# Editing a nanobody against a bacterial iron-molybdenum cofactor biosynthesis protein

The target is a bacterial dinitrogenase iron-molybdenum cofactor biosynthesis domain-containing protein.

Target sequence: MKYQPVDPPRVFQVGFRAPVLLRDCARIELAPDEQVTFVTNSGAEYDVVRKDWGFYATPSLNGRLQQFGLRAVLVRNELAKFYILLVESGKEAAFQQYVEQEGLKLICWLDSTSALKRLQNLILET

Starting nanobody, numbered sequentially along its chain: EVQLVESGGGLVQAGGSLRLSCAASGFTISDFQTTWYRQAPGKEREWVAAIFTDGGTVYADSVKGRFTISRDNSKNTVYLQMNSLKPEDTAVYYCNVFVNLGLGDYEEYWGQGTQVTVSS

Backbone model:
Amino acid sequence: MKYQPVDPPRVFQVGFRAPVLLRDCARIELAPDEQVTFVTNSGAEYDVVRKDWGFYATPSLNGRLQQFGLRAVLVRNELAKFYILLVESGKEAAFQQYVEQEGLKLICWLDSTSALKRLQNLILET
Amino acid sequence: EVQLVESGGGLVQAGGSLRLSCAASGFTISDFQTTWYRQAPGKEREWVAAIFTDGGTVYADSVKGRFTISRDNSKNTVYLQMNSLKPEDTAVYYCNVFVNLGLGDYEEYWGQGTQVTVSS
């Protein structure tokens, strides 16, 4: 892989109601079949895998991602932009405060087999 | 429809001053963050200074105390006042507008750049 740190980081003001300075710290170029793992201070993690057609953005949502302490959730903001967010297990209350603060609509959790099968049935059988 | 046009670049001796302008059309520049970047030959593009929607400013360490970013809303223009110029400041300077989309999401718009050359 090719790692290009940005020092000092680029800064962007983001967020609507409690703006923060986002710091863009590096550019990482992965060759096909290379992986980078991202970790939190409390030990939750996920990885991104490069493929010649794109990326695996996460491990399995209802398997390894959850086993490593992250819960995927689909949200929409006030501009009708949709995001998949990864929420640390045990930090759902802090996440709910963020949802209310930023005016997000929580669409659905994507971290259980039953939720994902319901979504599949709605999309594929209609 | 959205355009950013930089101007004010040129040749100046070390210790001199220049004022760069970034004129916006098709939108109100004060609604968004504006950032000046620069790129020297053979180097990566680097940020220099930013002005936020609330008027707050931030500077890269290499220019702090020498450069000042400002905004004139009546002219829909952001400025970069560059004082005490050094040969190391020689670069193409780019204006960038950052559109906050919420969360950590954004869009960017770039001008075409203006050349600044500082001779020793």

Every structure and every effect of an edit described here is inferred from computer predictions, not measured.

## Round 1: p.Asn100Ser

What's the likely effect of p.Asn100Ser in the binder's CDR3 loop?

A predicted loss in binding, so the starting design stays. Asn100 rests against target Val14 and Phe16 and hydrogen-bonds to the Gly15 backbone. With serine, the binder finds no reliable placement, perhaps because the shorter side chain cannot reach those partners.

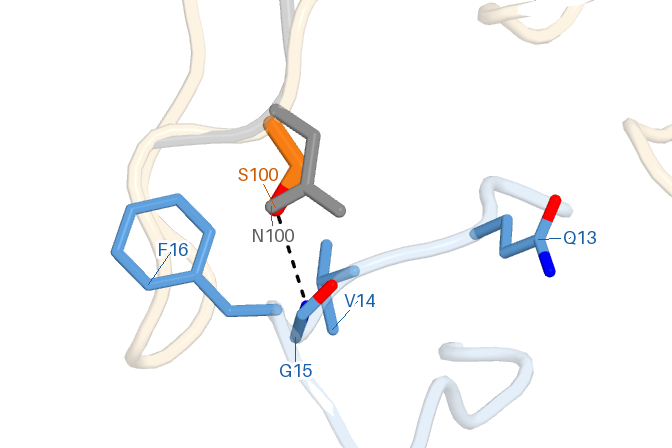
The p.Asn100Ser site near target Val14, Gly15 and Phe16, with the old side chain gray, the new one orange and target residues blue. Only one of the repeated predictions is pictured each time, with dashes for its possible hydrogen bonds; the text counts only contacts that most of the models share.

## Round 2: p.Tyr106Arg + p.Glu107Ile

If CDR3 carried p.Tyr106Arg + p.Glu107Ile, would binding get stronger?

Yes, it is predicted to, and both edits are kept. Tyr106 only grazes target Arg10 and Phe12, whereas arginine packs against Phe12, despite the like charge of Arg10 nearby. Binder position 107 makes no lasting contact either way. The added packing may help, but neither edit can be credited alone.

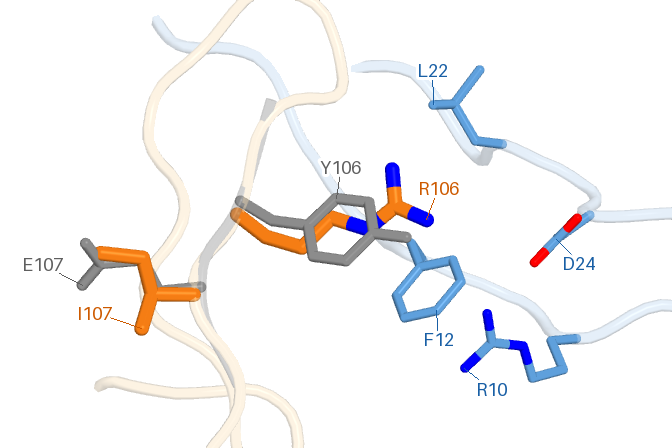
The p.Tyr106Arg + p.Glu107Ile sites with target Arg10, Phe12, Leu22 and Asp24.

## Round 3: p.Asn100Ile

Consider p.Asn100Ile. Does it raise, lower or preserve binding?

It lowers predicted binding sharply and is dropped. Asparagine touches target Val14 and bonds to the Gly15 backbone, while the isoleucine variant cannot be placed with confidence. Isoleucine's side chain cannot form hydrogen bonds, which may explain the loss.

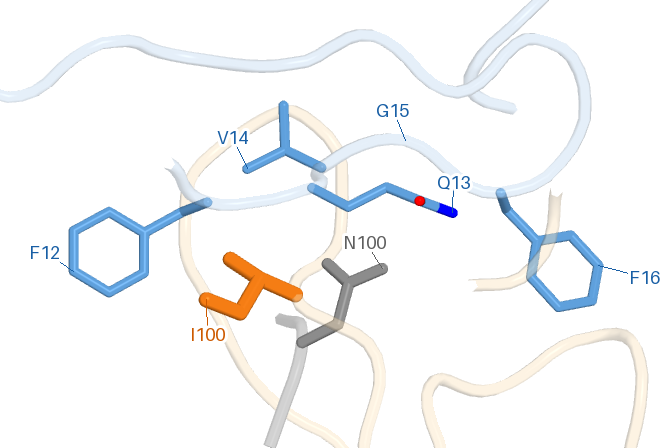
The p.Asn100Ile site beside target Phe12 through Phe16.

## Round 4: p.Gly104Val

What is p.Gly104Val in CDR3 likely to do?

A gain in binding is predicted, and valine joins the best design so far. Like glycine, it merely brushes target Val14 and Leu22. Nearby, however, binder Asn100 gains contact with target Phe16. Binder Leu103 gains a backbone hydrogen bond to target Gly15 and trades target Leu85 for Glu102. Valine, being less flexible, may steady the loop.

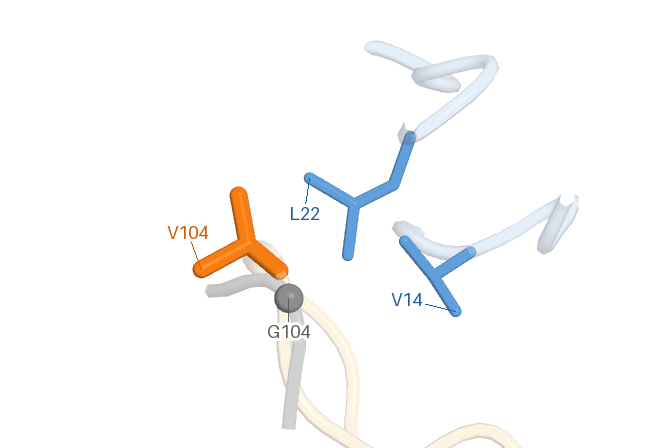
The p.Gly104Val site with target Val14 and Leu22.

## Round 5: p.Leu101Asn

Would the binder hold more tightly with p.Leu101Asn in CDR3?

No, binding is expected to weaken greatly, so leucine stays. Both residues bond through their backbone to target Asn77, and asparagine adds contact with target Leu79. Binder Arg106 gains a salt bridge to target Asp24, but contacts with target Val11, Gln13 and Phe16 are lost elsewhere. The local contacts do not explain the drop.

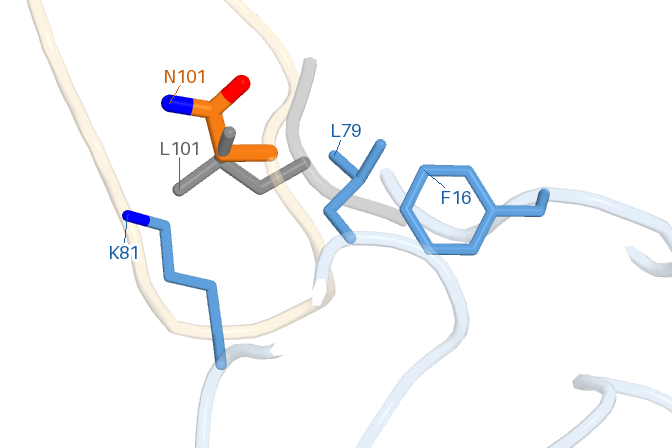
The p.Leu101Asn site with target Phe16, Leu79 and Lys81.

## Round 6: p.Glu108Asp

Take p.Glu108Asp in CDR3. Does binding rise, fall or hold?

It falls in the prediction, and glutamate is retained. Glu108 forms a salt bridge with target Arg10 and leans on target Phe12, while aspartate keeps neither contact. It has the same charge but is one carbon shorter, so reach probably matters.

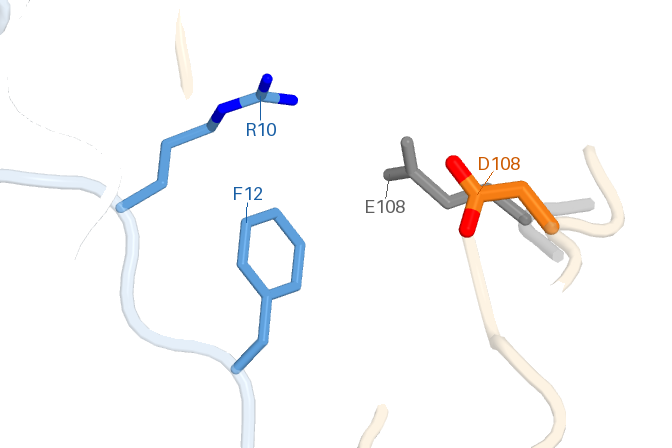
The p.Glu108Asp site with target Arg10 and Phe12.

## Round 7: p.Val58Leu + p.Leu103Met

What's the likely effect of p.Val58Leu + p.Leu103Met?

A predicted gain in binding, and both carry forward. In CDR2, the longer Leu58 reaches target Val11, where valine has no steady contact. In CDR3, Met103 keeps the backbone bond to target Gly15 and the packing against target Tyr83 and Leu104, while exchanging Tyr98 and Glu102 for Asn77. Binder Trp47 and Phe52 lose some contacts. Either edit could be improving the hydrophobic fit.

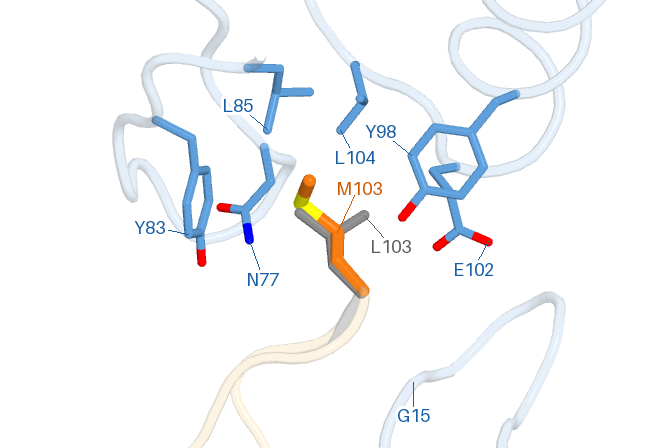
The p.Leu103Met site among target Gly15, Asn77, Tyr83 and Leu104.

## Round 8: p.Gly102Phe + p.Arg106Thr

If CDR3 carried p.Gly102Phe + p.Arg106Thr, would binding strengthen?

No, predicted binding is much weaker, and neither is kept. Gly102 skims target Gly15 and Phe16, and Arg106 lies against target Phe12 and Val14. The variant has no dependable bound arrangement. Phenylalanine may crowd the loop, or threonine may give up arginine's long packing surface.

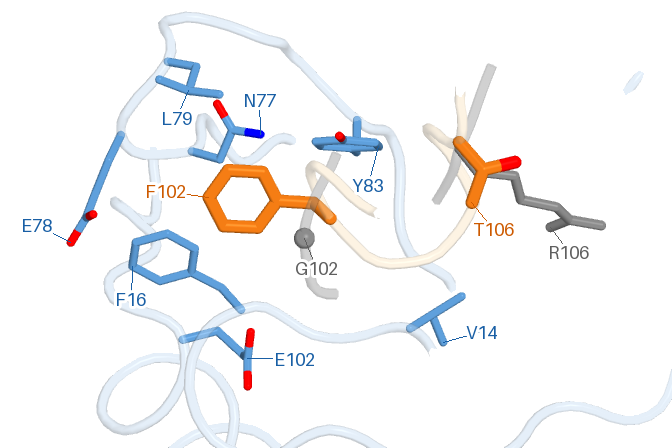
The p.Gly102Phe + p.Arg106Thr sites with target Val14, Phe16, Asn77 and Tyr83.

## Round 9: p.Asp105Ala

Consider p.Asp105Ala in CDR3. Does it raise, lower or preserve binding?

It lowers modelled binding greatly, so aspartate stays. Asp105 both touches and hydrogen-bonds to target Tyr83, and with alanine the binder's placement becomes uncertain. Removing the carboxylate plausibly removes an anchor for the loop.

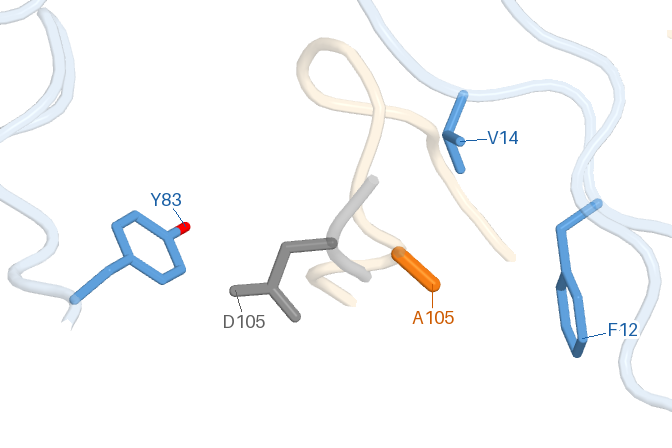
The p.Asp105Ala variant laid onto the earlier design's pose, with target Phe12, Val14 and Tyr83.

## Round 10: p.Phe52Glu + p.Asp105Leu

What should be expected of p.Phe52Glu + p.Asp105Leu?

A large predicted loss in binding, and both are discarded. Phe52 in CDR2 covers target Gln13 and Leu21, while Asp105 bonds to target Tyr83. No trustworthy complex emerges for the variant. One edit puts charge on a partly hydrophobic patch and the other removes a hydrogen-bond acceptor, so either could be responsible.

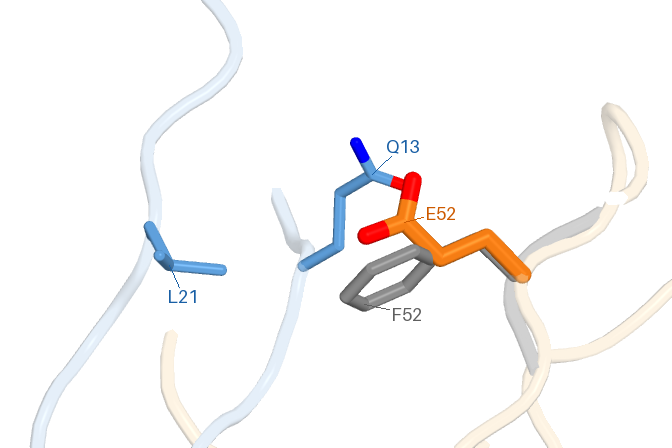
The p.Phe52Glu site, with the variant laid onto the earlier design's pose, near target Gln13 and Leu21.

## Round 11: p.Asn100Thr

Would p.Asn100Thr make binding stronger?

No, it is computed to be far weaker, and asparagine remains. Threonine still touches target Phe16 but loses Val14 and the hydrogen bond to Gly15. Serine, isoleucine and threonine all fall short, suggesting that this site needs the reach and hydrogen bonding of asparagine's amide.

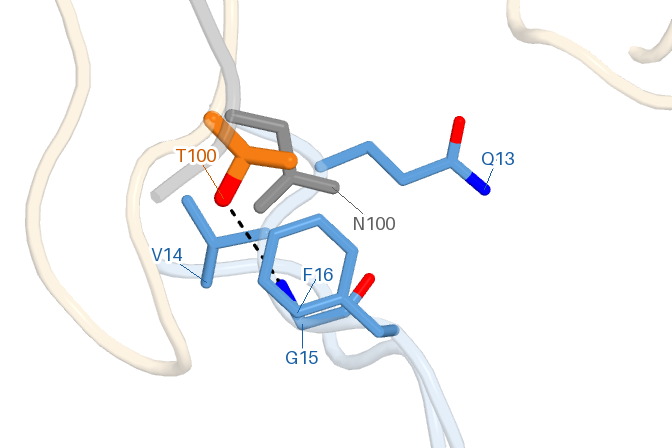
The p.Asn100Thr site beside target Gln13 through Phe16.

## Round 12: p.Met103Leu + p.Arg106Tyr

Take p.Met103Leu + p.Arg106Tyr, which restores two starting residues. Does binding rise, fall or hold?

Predicted binding falls steeply, so the best design so far stands. Leu103 swaps target Asn77 for Tyr98 and Glu102, and Tyr106 touches target Phe12 and Val14 as arginine does. Elsewhere, binder Phe98 loses target Gln13 and Val14, and binder Glu108 loses target Phe12. That looser packing may matter, though the edits' shares cannot be separated.

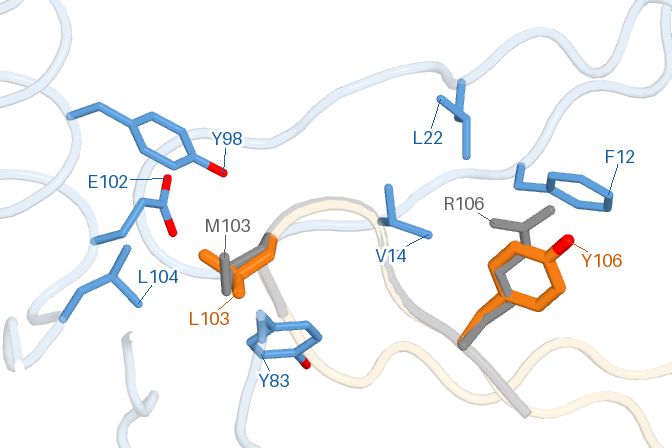
The p.Met103Leu + p.Arg106Tyr sites with target Phe12, Val14, Tyr83 and Tyr98.

## Round 13: p.Phe98Ile

What's the likely effect of p.Phe98Ile in CDR3?

A predicted gain in binding, and isoleucine is kept. Phenylalanine touches target Phe12, Gln13 and Val14, while isoleucine touches only Phe12. However, binder Thr53 gains a backbone hydrogen bond to target Gln13, binder Trp47 meets target Arg10, and binder Phe52 trades target Leu21 for Val11. The smaller side chain may let the binder settle better along this strand.

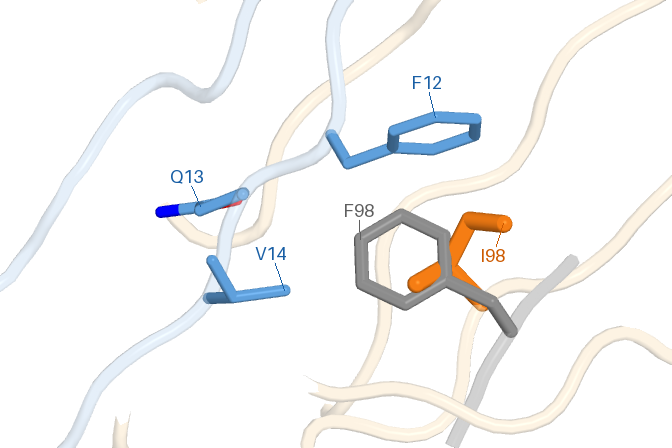
The p.Phe98Ile site with target Phe12, Gln13 and Val14.

## Round 14: p.Asp105Gly

If the binder carried p.Asp105Gly, would it bind more strongly?

No, binding is predicted to weaken greatly, and the edit is dropped. Glycine loses the hydrogen bond to target Tyr83 and hardly reaches that residue. In the framework, binder Glu44 also lets go of target Gln4. Together with the alanine result, this suggests that the carboxylate matters.

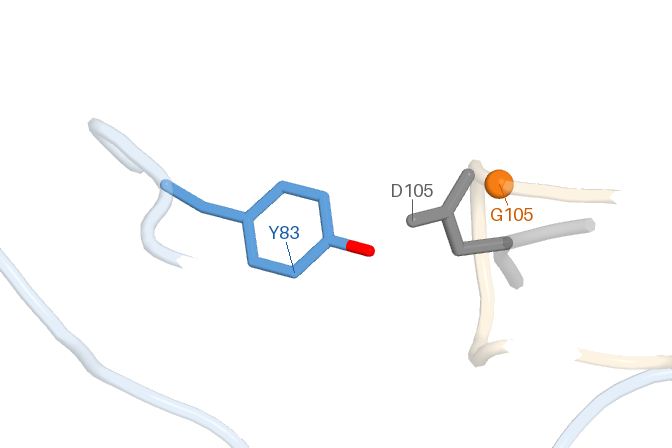
The p.Asp105Gly site with target Tyr83.

## Round 15: p.Gly102Ala

Consider p.Gly102Ala. Does it raise, lower or preserve binding?

It lowers predicted binding sharply, so glycine stays. Alanine turns a glancing contact with target Phe16 into packing, but binder Asn100 stops packing against target Gly15 and Phe16. The loop may need glycine's small size or backbone freedom, which would also fit the phenylalanine variant.

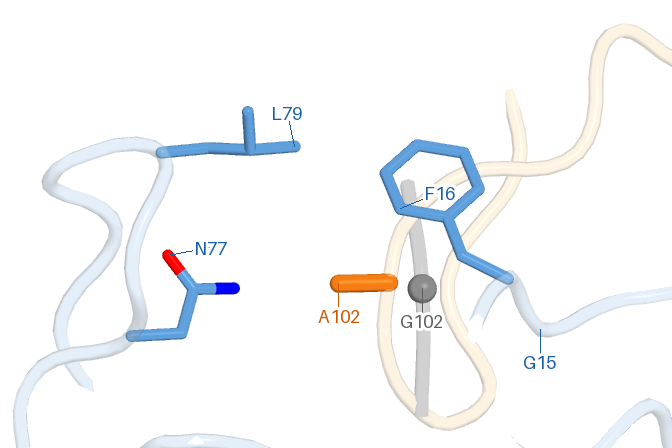
The p.Gly102Ala site with target Gly15, Phe16, Asn77 and Leu79.

## Round 16: p.Leu58Arg + p.Asp105Glu

What is p.Leu58Arg + p.Asp105Glu likely to do?

A large loss in binding is predicted, and neither is adopted. Arg58 only grazes target Val11, where leucine packs. Glu105 keeps the hydrogen bond to target Tyr83 but not the packing, and binder Leu101 loses its bond to target Asn77. Lost hydrophobic contact, a loop displaced by the longer acid, or both could be the cause.

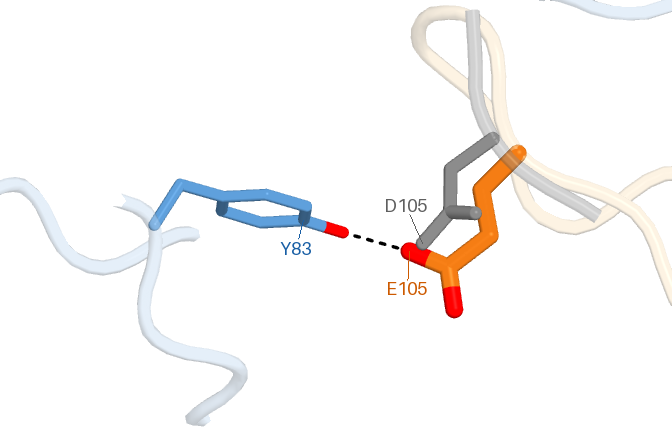
The p.Asp105Glu site with target Tyr83.

## Round 17: p.Met103Tyr

Would binding get stronger with p.Met103Tyr?

No, it is expected to weaken greatly, and methionine remains. Tyrosine lies against target Val14 and Val20, giving up the backbone bond to Gly15 and the contacts with target Asn77, Tyr83 and Leu104. Its rigid ring probably fits poorly where an aliphatic chain can sit.

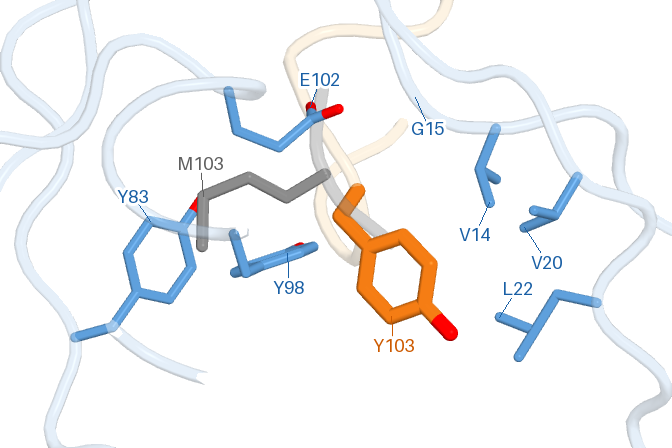
The p.Met103Tyr site with target Val14, Gly15, Val20 and Tyr83.

## Round 18: p.Leu101Phe

Take p.Leu101Phe. Does binding rise, fall or hold?

Predicted binding falls steeply, so leucine is retained. The backbone bond to target Asn77 survives, and only binder Glu44's packing against target Gln4 disappears. These contacts do not account for so large a loss.

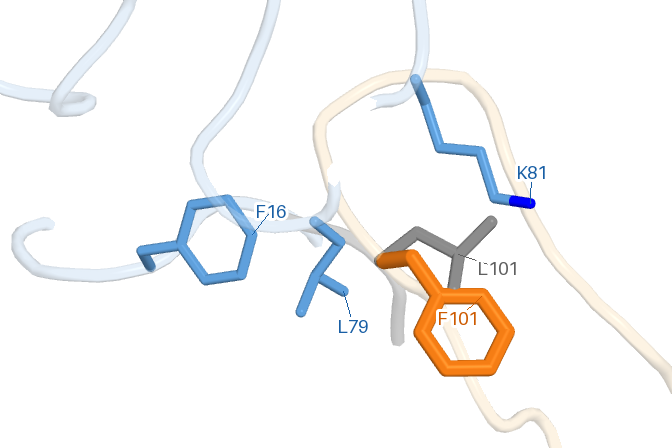
The p.Leu101Phe site with target Phe16, Leu79 and Lys81.

## The overall best design

The best design carries p.Val58Leu + p.Phe98Ile + p.Leu103Met + p.Gly104Val + p.Tyr106Arg + p.Glu107Ile. It is predicted to bind far better than the starting nanobody, and its interface is modelled with confidence.

Its sequence: EVQLVESGGGLVQAGGSLRLSCAASGFTISDFQTTWYRQAPGKEREWVAAIFTDGGTLYADSVKGRFTISRDNSKNTVYLQMNSLKPEDTAVYYCNVIVNLGMVDRIEYWGQGTQVTVSS

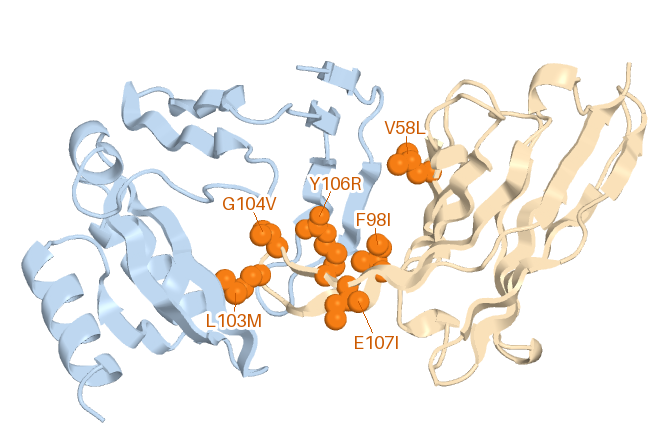
The whole final complex, with the target pale blue, the binder pale orange and side chains that differ from the start as orange spheres.

## What does this target want from a binder?

The predictions favor a binder that follows the target from Arg10 to Phe16 while CDR3 also reaches target Asn77 and Tyr83. The polar anchors appear to need particular lengths: binder Asn100 for the target's Gly15 backbone, Asp105 for target Tyr83, and Glu108 for target Arg10.

For packing, they favor isoleucine over phenylalanine at binder position 98 and valine over glycine at 104. Binder Leu58, Met103 and Arg106 also offer useful-looking packing surfaces, though each enters in a paired edit. Outside CDR3, binder Gln33, Tyr37, Glu44, Trp47, Phe52 and Thr53 complete the modelled interface, but none is tested alone.

The predictions disfavor replacing binder Asn100 or Asp105, shortening Glu108, enlarging Gly102, placing tyrosine at 103, or exchanging Leu101 for asparagine or phenylalanine. A new contact at the edited residue is not enough: the favored edits are those the rest of the interface appears able to accommodate.